Nanobody variants against a nuclease

Target nuclease sequence: MYEYKIKEVVQTVDGDTVDVILDLGFNMFKKERIRLNGIDAPESRTLDTEEKMFGLEAKEFLGRRMAECQNLWVATEKDGKYGRMLGDIWCGAICINEEMVKRGYAWKYDGGKKTKNFDTLRALRVKS

Starting nanobody binder, numbered sequentially along the chain: EVQLLESGGGEVQPGGSLRLSCAASGFDLEFNSMSWYRQAPGKQREWVSHISFNGRTSYAESVKGRFTISRDNAKNTLYLQMSSLRAEDTAVYYCARYVPRRYLELGVWGQGTLVTVKP

Predicted structure:
């Protein structure tokens, strides 16, 4: 497990993928695309109007949440297989991956079958 | 207010088993990663086991294969099944919402539950 401070968020690609600049120490920085581990967000680039709406809202929430954070960092496994890093994004001691699910912006995802149930997201947003 | 109440500790012989429980209130276990910690007398609190919000588990090397973390979201309760207990497992056991080690002092801690492995 590796931990890196996030110096800058370059862009929010969608609700579970973000481009960042990592601070590696020693005035060394590396641009990385991070896939948020353990979640699956609705696609923001789709012809499905319902999914696109949820995807844009997830993307906007993730972007705003990271921008508001004073101490943004990522915990990751080494395996950035095939061009991306799997990571848990943290604001201090609060895991943003977990917030995305709790707030109804993403589904829990453990690598199995994806089932896109938007009623699940709506229910969580009402509770929030 | 976040509250955690550990129970299920007691005295046990070497090689024995215990099941610890951690009742949570003030937040939903379903959406949080959770950990067990332990503290032997005169020592620092150490990490024991973790379950992520998506169900993946991990263990300290000293307990791997002997301890199993699980949860019941309907009861909002975290469990630690301990088997093949050894004298070095004697400690007060605490559950917590997972915090990275650099933030451990910011965690909310209950009284814990004492596990004693008698010689």
């Amino acid at each position: 497990m590796y931990e890196y401070k996030i110096k800058e968020v370059v862009q929010t690609v969608d609700g579970d993928t973000v481009d960042v600049i990592l601070d590696l120490g020693f005035n060394m920085f590396k641009k990385e695309r991070i896939r948020l581990n353990g979640i699956d967000a609705p696609e923001s680039r789709t012809l499905d109007t319902e999914e696109k709406m949820f995807g844009l809202e997830a993307k906007e929430f993730l972007g705003r949440r990271m921008a508001e954070c004073q101490n943004l960092w990522v915990a990751t496994e080494k395996d950035g297989k095939y061009g991306r890093m799997l990571g848990d994004i943290w604001c201090g001691a609060i895991c943003i991956n977990e917030e995305m699910v709790k707030r109804g912006y993403a589904w829990k995802y453990d690598g199995g079958k994806k089932t896109k149930n938007f009623d699940t997201l709506r229910a969580l947003r009402v509770k929030s | 207010e976040v509250q955690l109440l550990e129970s299920g500790g007691g005295e046990v012989q070497p090689g024995g088993s215990l099941r610890l429980s951690c009742a949570a209130s003030g937040f939903d276990l379903e959406f949080n990663s959770m950990s067990w910690y332990r503290q032997a007398p005169g020592k620092q609190r150490e990490w024991v086991s973790h379950i992520s919000f998506n169900g993946r588990t991990s263990y300290a090397e000293s307990v791997k294969g002997r301890f199993t973390i699980s949860r019941d979201n309907a009861k909002n309760t975290l469990y630690l099944q301990m088997s093949s207990l050894r004298a070095e497992d004697t400690a007060v056991y605490y559950c917590a919402r997972y915090v990275p080690r650099r933030y451990l002092e910011l965690g909310v801690w209950g009284q814990g539950t004492l596990v004693t492995v008698k010689p």

Every structure and every effect on binding here is a computed prediction, not a measurement.

Round 1. Q: Are the binder replacements Phe53 to Asn and Tyr98 to Trp a good idea for binding? A: A bad idea; predicted binding drops, and the starting design remains the baseline. In it, Phe53 in CDR2 rests against target Gly38, Ile39, Asn97, Glu98 and Val101, while Tyr98 in CDR3 meets target Trp90. The variant cannot be placed reliably, perhaps because small, polar Asn covers less surface than a ring, though the bulkier Trp could also contribute.

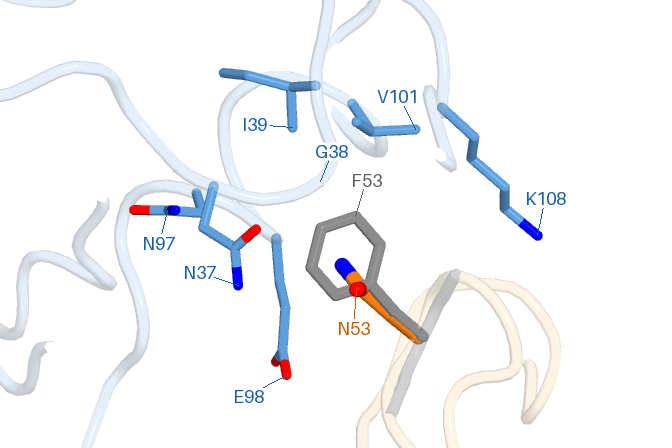
Phe53 to Asn on the baseline pose, with the old side chain gray, the new one orange and target residues, including Ile39 and Val101, blue. Only one of the repeated predictions is pictured each time, with dashes for its possible hydrogen bonds; a bond that most other predictions lack is treated as absent in the text.

Round 2. Q: Do Phe31 to Tyr and Tyr98 to Ile improve the binder's fit? A: No, predicted binding worsens, with no dependable arrangement of the complex. Phe31 in CDR1 normally nestles among target Val101, Lys102, Lys108 and Leu124. An added hydroxyl may suit those carbon-rich side chains poorly, and Ile lacks an aromatic face for target Trp90.

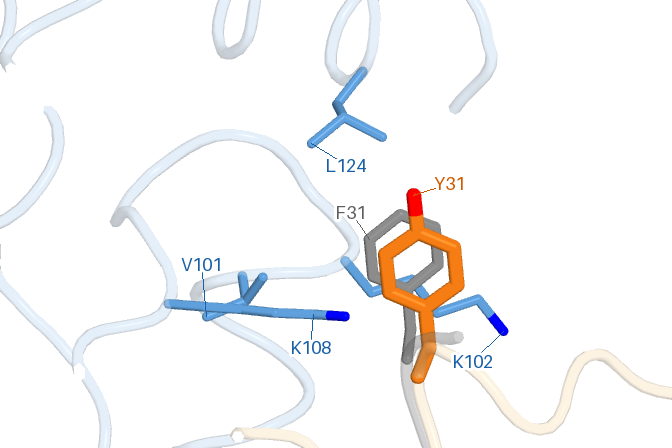
Phe31 to Tyr beside target Val101, Lys102, Lys108 and Leu124.

Round 3. Q: Are the binder replacements Phe31 to Asp, Phe53 to His and Tyr98 to Met enhancing, neutral or detrimental? A: Detrimental to predicted affinity. Aromatic contacts around target Leu124, Ile39 and Trp90 all change together, and the new geometry is uncertain. Burying Asp's charge is a plausible cost, but its effect cannot be separated from the others.

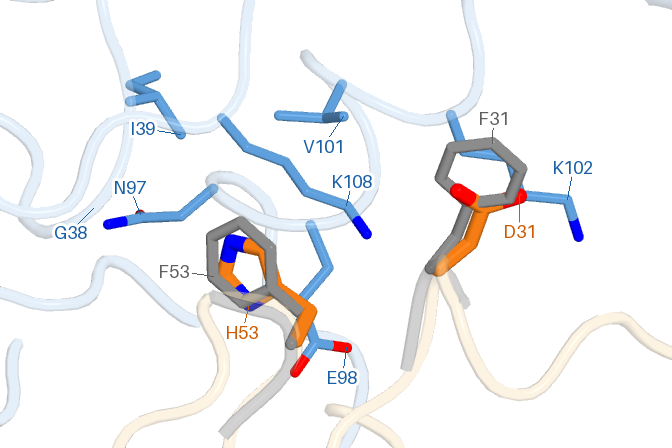
Phe53 to His and Phe31 to Asp on the baseline pose, near target Ile39, Val101 and Lys102.

Round 4. Q: What do Phe53 to Tyr and Tyr98 to Ile in the binder do to the complex? A: They are predicted to weaken it, leaving no trustworthy placement. Tyr keeps the ring that lay against target Gly38 and Ile39, but its hydroxyl needs room and a partner. Ile98 also appeared in round 2, so poorer contact with target Trp90 could explain both results.

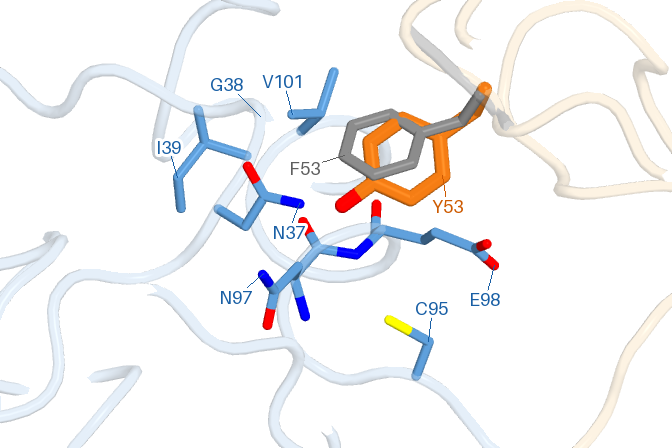
Phe53 to Tyr on the baseline pose, near target Gly38, Ile39 and Asn97.

Round 5. Q: Binder Ser33 to Arg, Pro100 to Val and Arg102 to Leu: good idea or bad? A: Bad; modelled binding falls. In the baseline, Ser33 in CDR1 hydrogen-bonds to target Glu98. In CDR3, Pro100 lies against target Trp73 and Trp90, and Arg102 forms a salt bridge with target Glu3. The new contacts are unresolved, but Leu cannot keep that bridge, and Arg may be too large for serine's place.

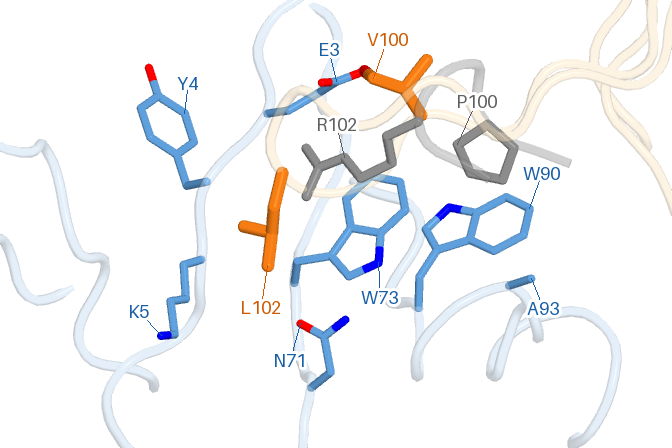
Pro100 to Val and Arg102 to Leu near target Glu3, Trp73 and Trp90.

Round 6. Q: Do Asn32 to Asp and Arg102 to Tyr make the binder more complementary? A: No, computed binding worsens, and the docking becomes uncertain. Asn32 in CDR1 only grazes target Glu98, but Asp would put a like charge beside it. Tyr also gives up the charge pairing with target Glu3, so either replacement could be unfavorable.

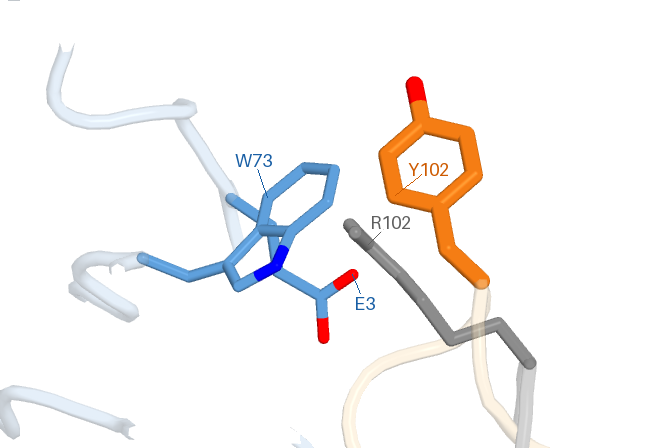
Arg102 to Tyr beside target Glu3 and Trp73.

Round 7. Q: How would you classify the effect of binder Glu30 to Arg and Phe53 to Asn on affinity? A: Detrimental, by prediction. Glu30 in CDR1 has a salt bridge and a backbone hydrogen bond with target Lys108, which Arg might repel. The ring against target Ile39 is also gone, and no reliable structure shows which matters more.

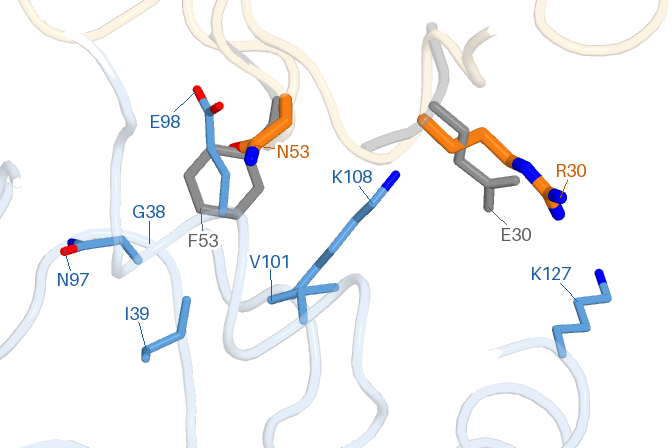
Phe53 to Asn and Glu30 to Arg on the baseline pose, near target Ile39, Val101 and Lys108.

Round 8. Q: What do binder Phe31 to Arg, Val99 to Ile and Pro100 to Met do to binding strength? A: They lower it in the prediction, which offers no firm pose. Val99 in CDR3 has no consistent target contact. Likelier causes are a charge replacing the ring near target Val101 and Leu124, or flexible Met replacing rigid Pro against target Trp73 and Trp90.

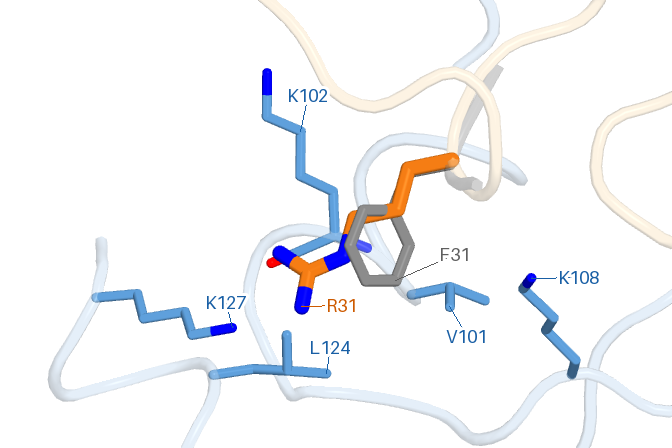
Phe31 to Arg on the baseline pose, near target Val101, Lys102 and Leu124.

Round 9. Q: Is it a good idea to change binder Pro100 to Glu, Arg101 to Asn and Tyr103 to Gln, all in CDR3? A: No; expected binding drops. Arg101 has no regular partner, but Tyr103 hydrogen-bonds to target Asn71 and covers target Trp73, Gly92 and Ala93. The variant's position is unclear, though polar Glu and Gln probably suit this tryptophan-rich surface less than the rings they replace.

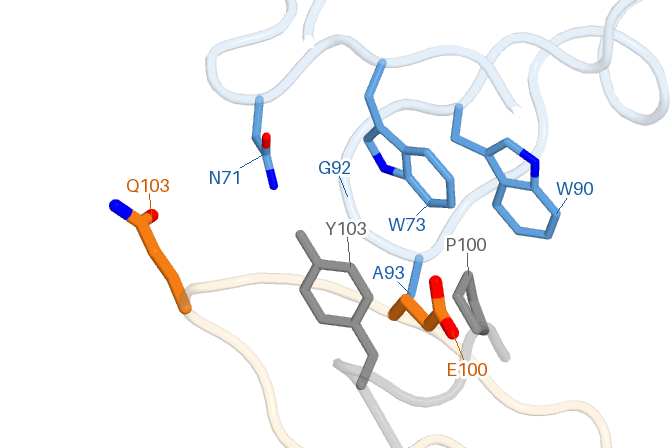
Pro100 to Glu and Tyr103 to Gln on the baseline pose, near target Asn71, Trp73 and Trp90.

Round 10. Q: Do binder Tyr103 to Ala and Leu106 to Lys improve complementarity? A: No, predicted binding worsens, without a convincing pose. Ala has neither a ring for target Trp73 nor a hydroxyl for target Asn71. That seems the likelier cost, since Leu106 in CDR3 makes no lasting contact in the baseline, which is still the starting design.

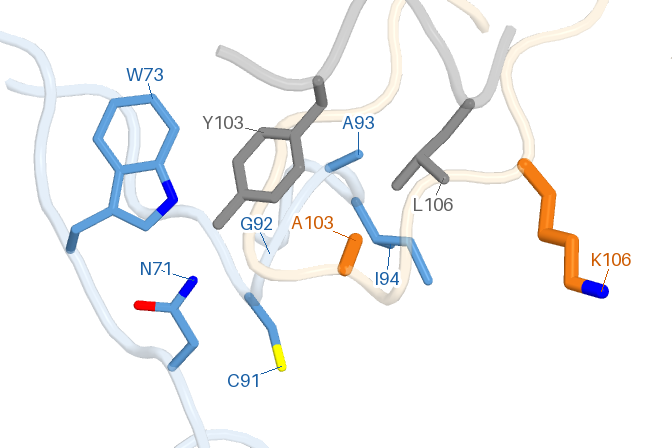
Tyr103 to Ala and Leu106 to Lys on the baseline pose, near target Asn71, Trp73 and Ala93.

Round 11. Q: Are binder Glu30 to Asn and Ser58 to Lys enhancing, neutral or detrimental? A: Strongly enhancing for predicted affinity, and both enter the baseline. Asn30 keeps the backbone hydrogen bond to target Lys108 and trades the salt bridge for a hydrogen bond, while binder Phe31 loses touch with that lysine. In CDR2, where Ser58 had no stable partner, Lys forms a salt bridge with target Glu77. Its reach and charge may help, but neither replacement is tested alone.

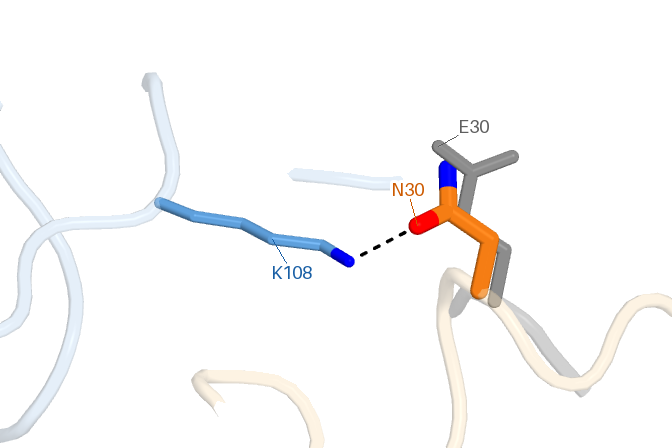
Glu30 to Asn beside target Lys108.

Round 12. Q: What do binder Asn32 to Arg and Thr57 to Ile do to the complex? A: They strengthen it in the model, and both are carried forward. Arg32 turns a glancing contact with target Glu98 into a salt bridge, plausibly outweighing binder Phe53's lost packing against target Lys108. Position 57 in CDR2 has no persistent contact before or after, so the contacts do not explain any part it plays.

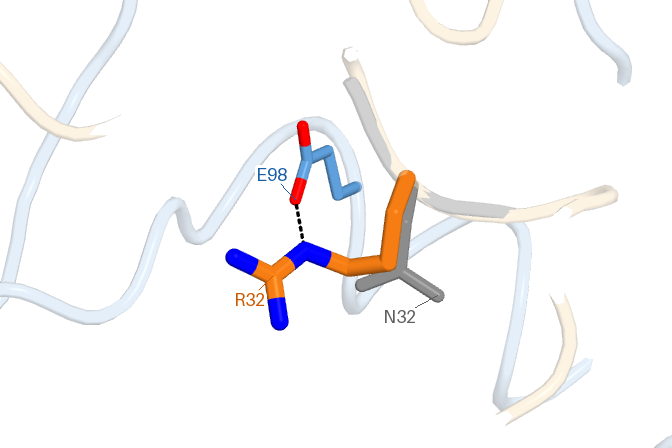
Asn32 to Arg beside target Glu98.

Round 13. Q: Binder Phe53 to Lys, Lys58 to Arg and Pro100 to Ile: good idea or bad? A: Bad; predicted binding drops sharply, no credible pose emerges, and the baseline stays. Arg could in principle still pair with target Glu77. Suspicion falls more on losing the ring against target Ile39 and Val101, or proline's compact fit against target Trp73 and Trp90.

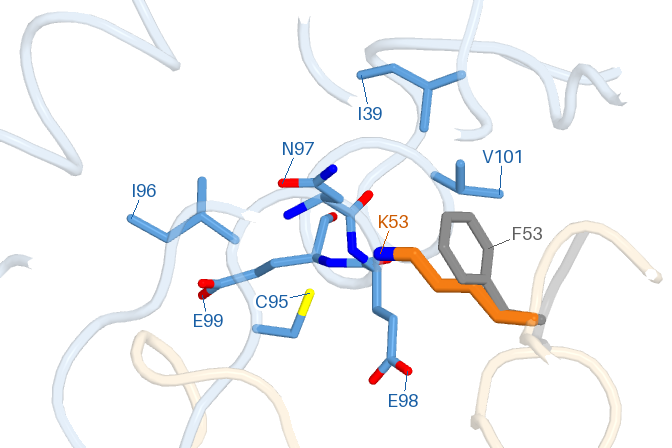
Phe53 to Lys on the baseline pose, near target Ile39, Asn97, Glu98 and Val101.

Round 14. Q: Do binder Asn30 to Tyr, Arg32 to Tyr and Arg102 to Lys improve the fit? A: Yes, predicted binding improves, and all three join the baseline. Tyr30 keeps the backbone hydrogen bond to target Lys108 and now lies against that residue. Tyr32 exchanges the bridge to target Glu98 for a hydrogen bond to target Lys102. The binder's own Lys102 preserves the contacts with target Glu3 and Trp73, while its Phe53 gains packing against target Lys108 and loses it against target Val101. Rings along lysine's long carbon chain may explain the gain, though no replacement is isolated.

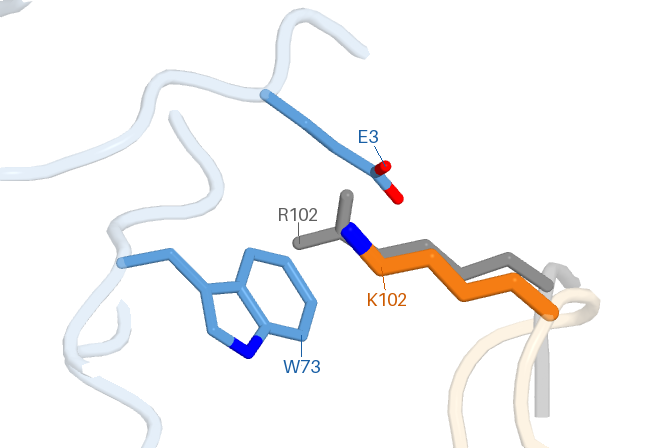
Arg102 to Lys beside target Glu3 and Trp73.

Round 15. Q: How would you classify binder Phe53 to Val, Lys102 to Val and Tyr103 to Leu? A: Strongly detrimental to predicted affinity, so none is kept. The binder shifts, and Val53 merely brushes target Asn37, Glu77 and Asp88. Val102 retains target Trp73 but loses Glu3, and Leu103 keeps only target Gly92. Binder Phe31, Tyr32 and Asn54 lose their respective links to target Leu124, Lys102 and Tyr109. New contacts with target Glu98, Asn37 and Glu77 apparently cannot compensate, suggesting that the larger side chains help hold the binder in place.

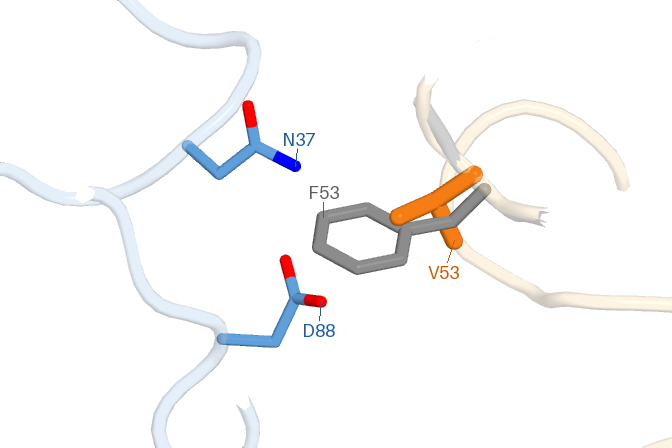
Phe53 to Val near target Asn37 and Asp88, with the old binder laid onto the new pose.

Round 16. Q: What do binder Phe53 to Tyr, Arg56 to Ser and Tyr103 to Gln do to the complex? A: They are predicted to weaken it greatly, and the baseline stands. Ser cannot maintain the salt bridge from Arg56 in CDR2 to target Glu77, Gln removes the ring against target Trp73, and Tyr53 adds a hydroxyl at the patch around target Ile39. With the variant's placement in doubt, any of these could contribute.

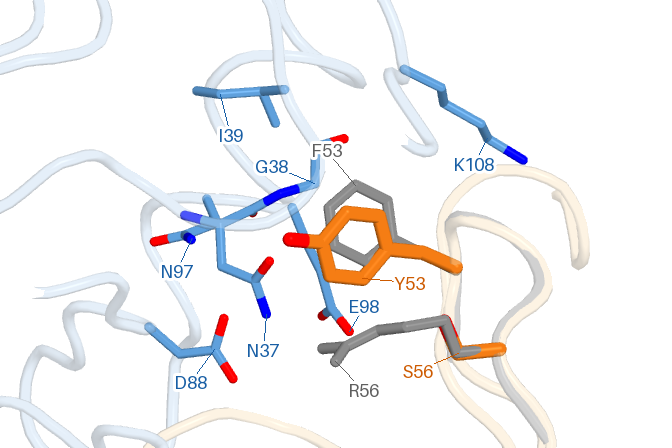
Phe53 to Tyr and Arg56 to Ser on the baseline pose, near target Asn37, Ile39 and Asp88.

The best design overall comes from round 14 and is predicted to bind far better than the start. Its net replacements are Glu30 to Tyr, Asn32 to Tyr, Thr57 to Ile, Ser58 to Lys and Arg102 to Lys.

Final binder sequence: EVQLLESGGGEVQPGGSLRLSCAASGFDLYFYSMSWYRQAPGKQREWVSHISFNGRIKYAESVKGRFTISRDNAKNTLYLQMSSLRAEDTAVYYCARYVPRKYLELGVWGQGTLVTVKP

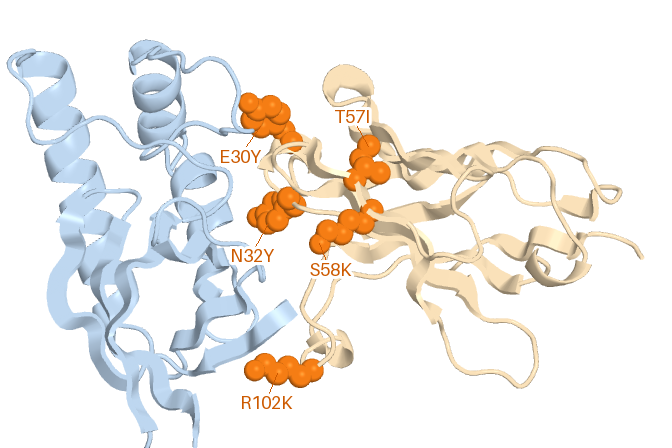
The final complex, with the target pale blue, the binder pale orange and side chains that differ from the start as orange spheres.

Against this target, the predictions favor rings in all three binder loops. Phe31 covers target Val101 and Leu124, Phe53 sits by target Gly38 and Ile39, and Tyr98, Pro100 and Tyr103 cover the surface around target Trp73 and Trp90. Every variant altering one of these fares worse, although each also carries other replacements.

Around those rings, the predictions favor matched polar partners: binder Tyr30 against target Lys108, and hydrogen bonds from binder Tyr32, Ser33 and Asn54 to target Lys102, Glu98 and the Tyr109 backbone, respectively. They also favor a long, positive side chain at binder position 102 for target Glu3, and positive charge in CDR2 for target Glu77. Binder Lys58 supplies that bridge when introduced, whereas Arg56 does in the final model. The changes they disfavor are those that shrink, charge or add polarity to the core rings, or remove positive charges facing the target's glutamates.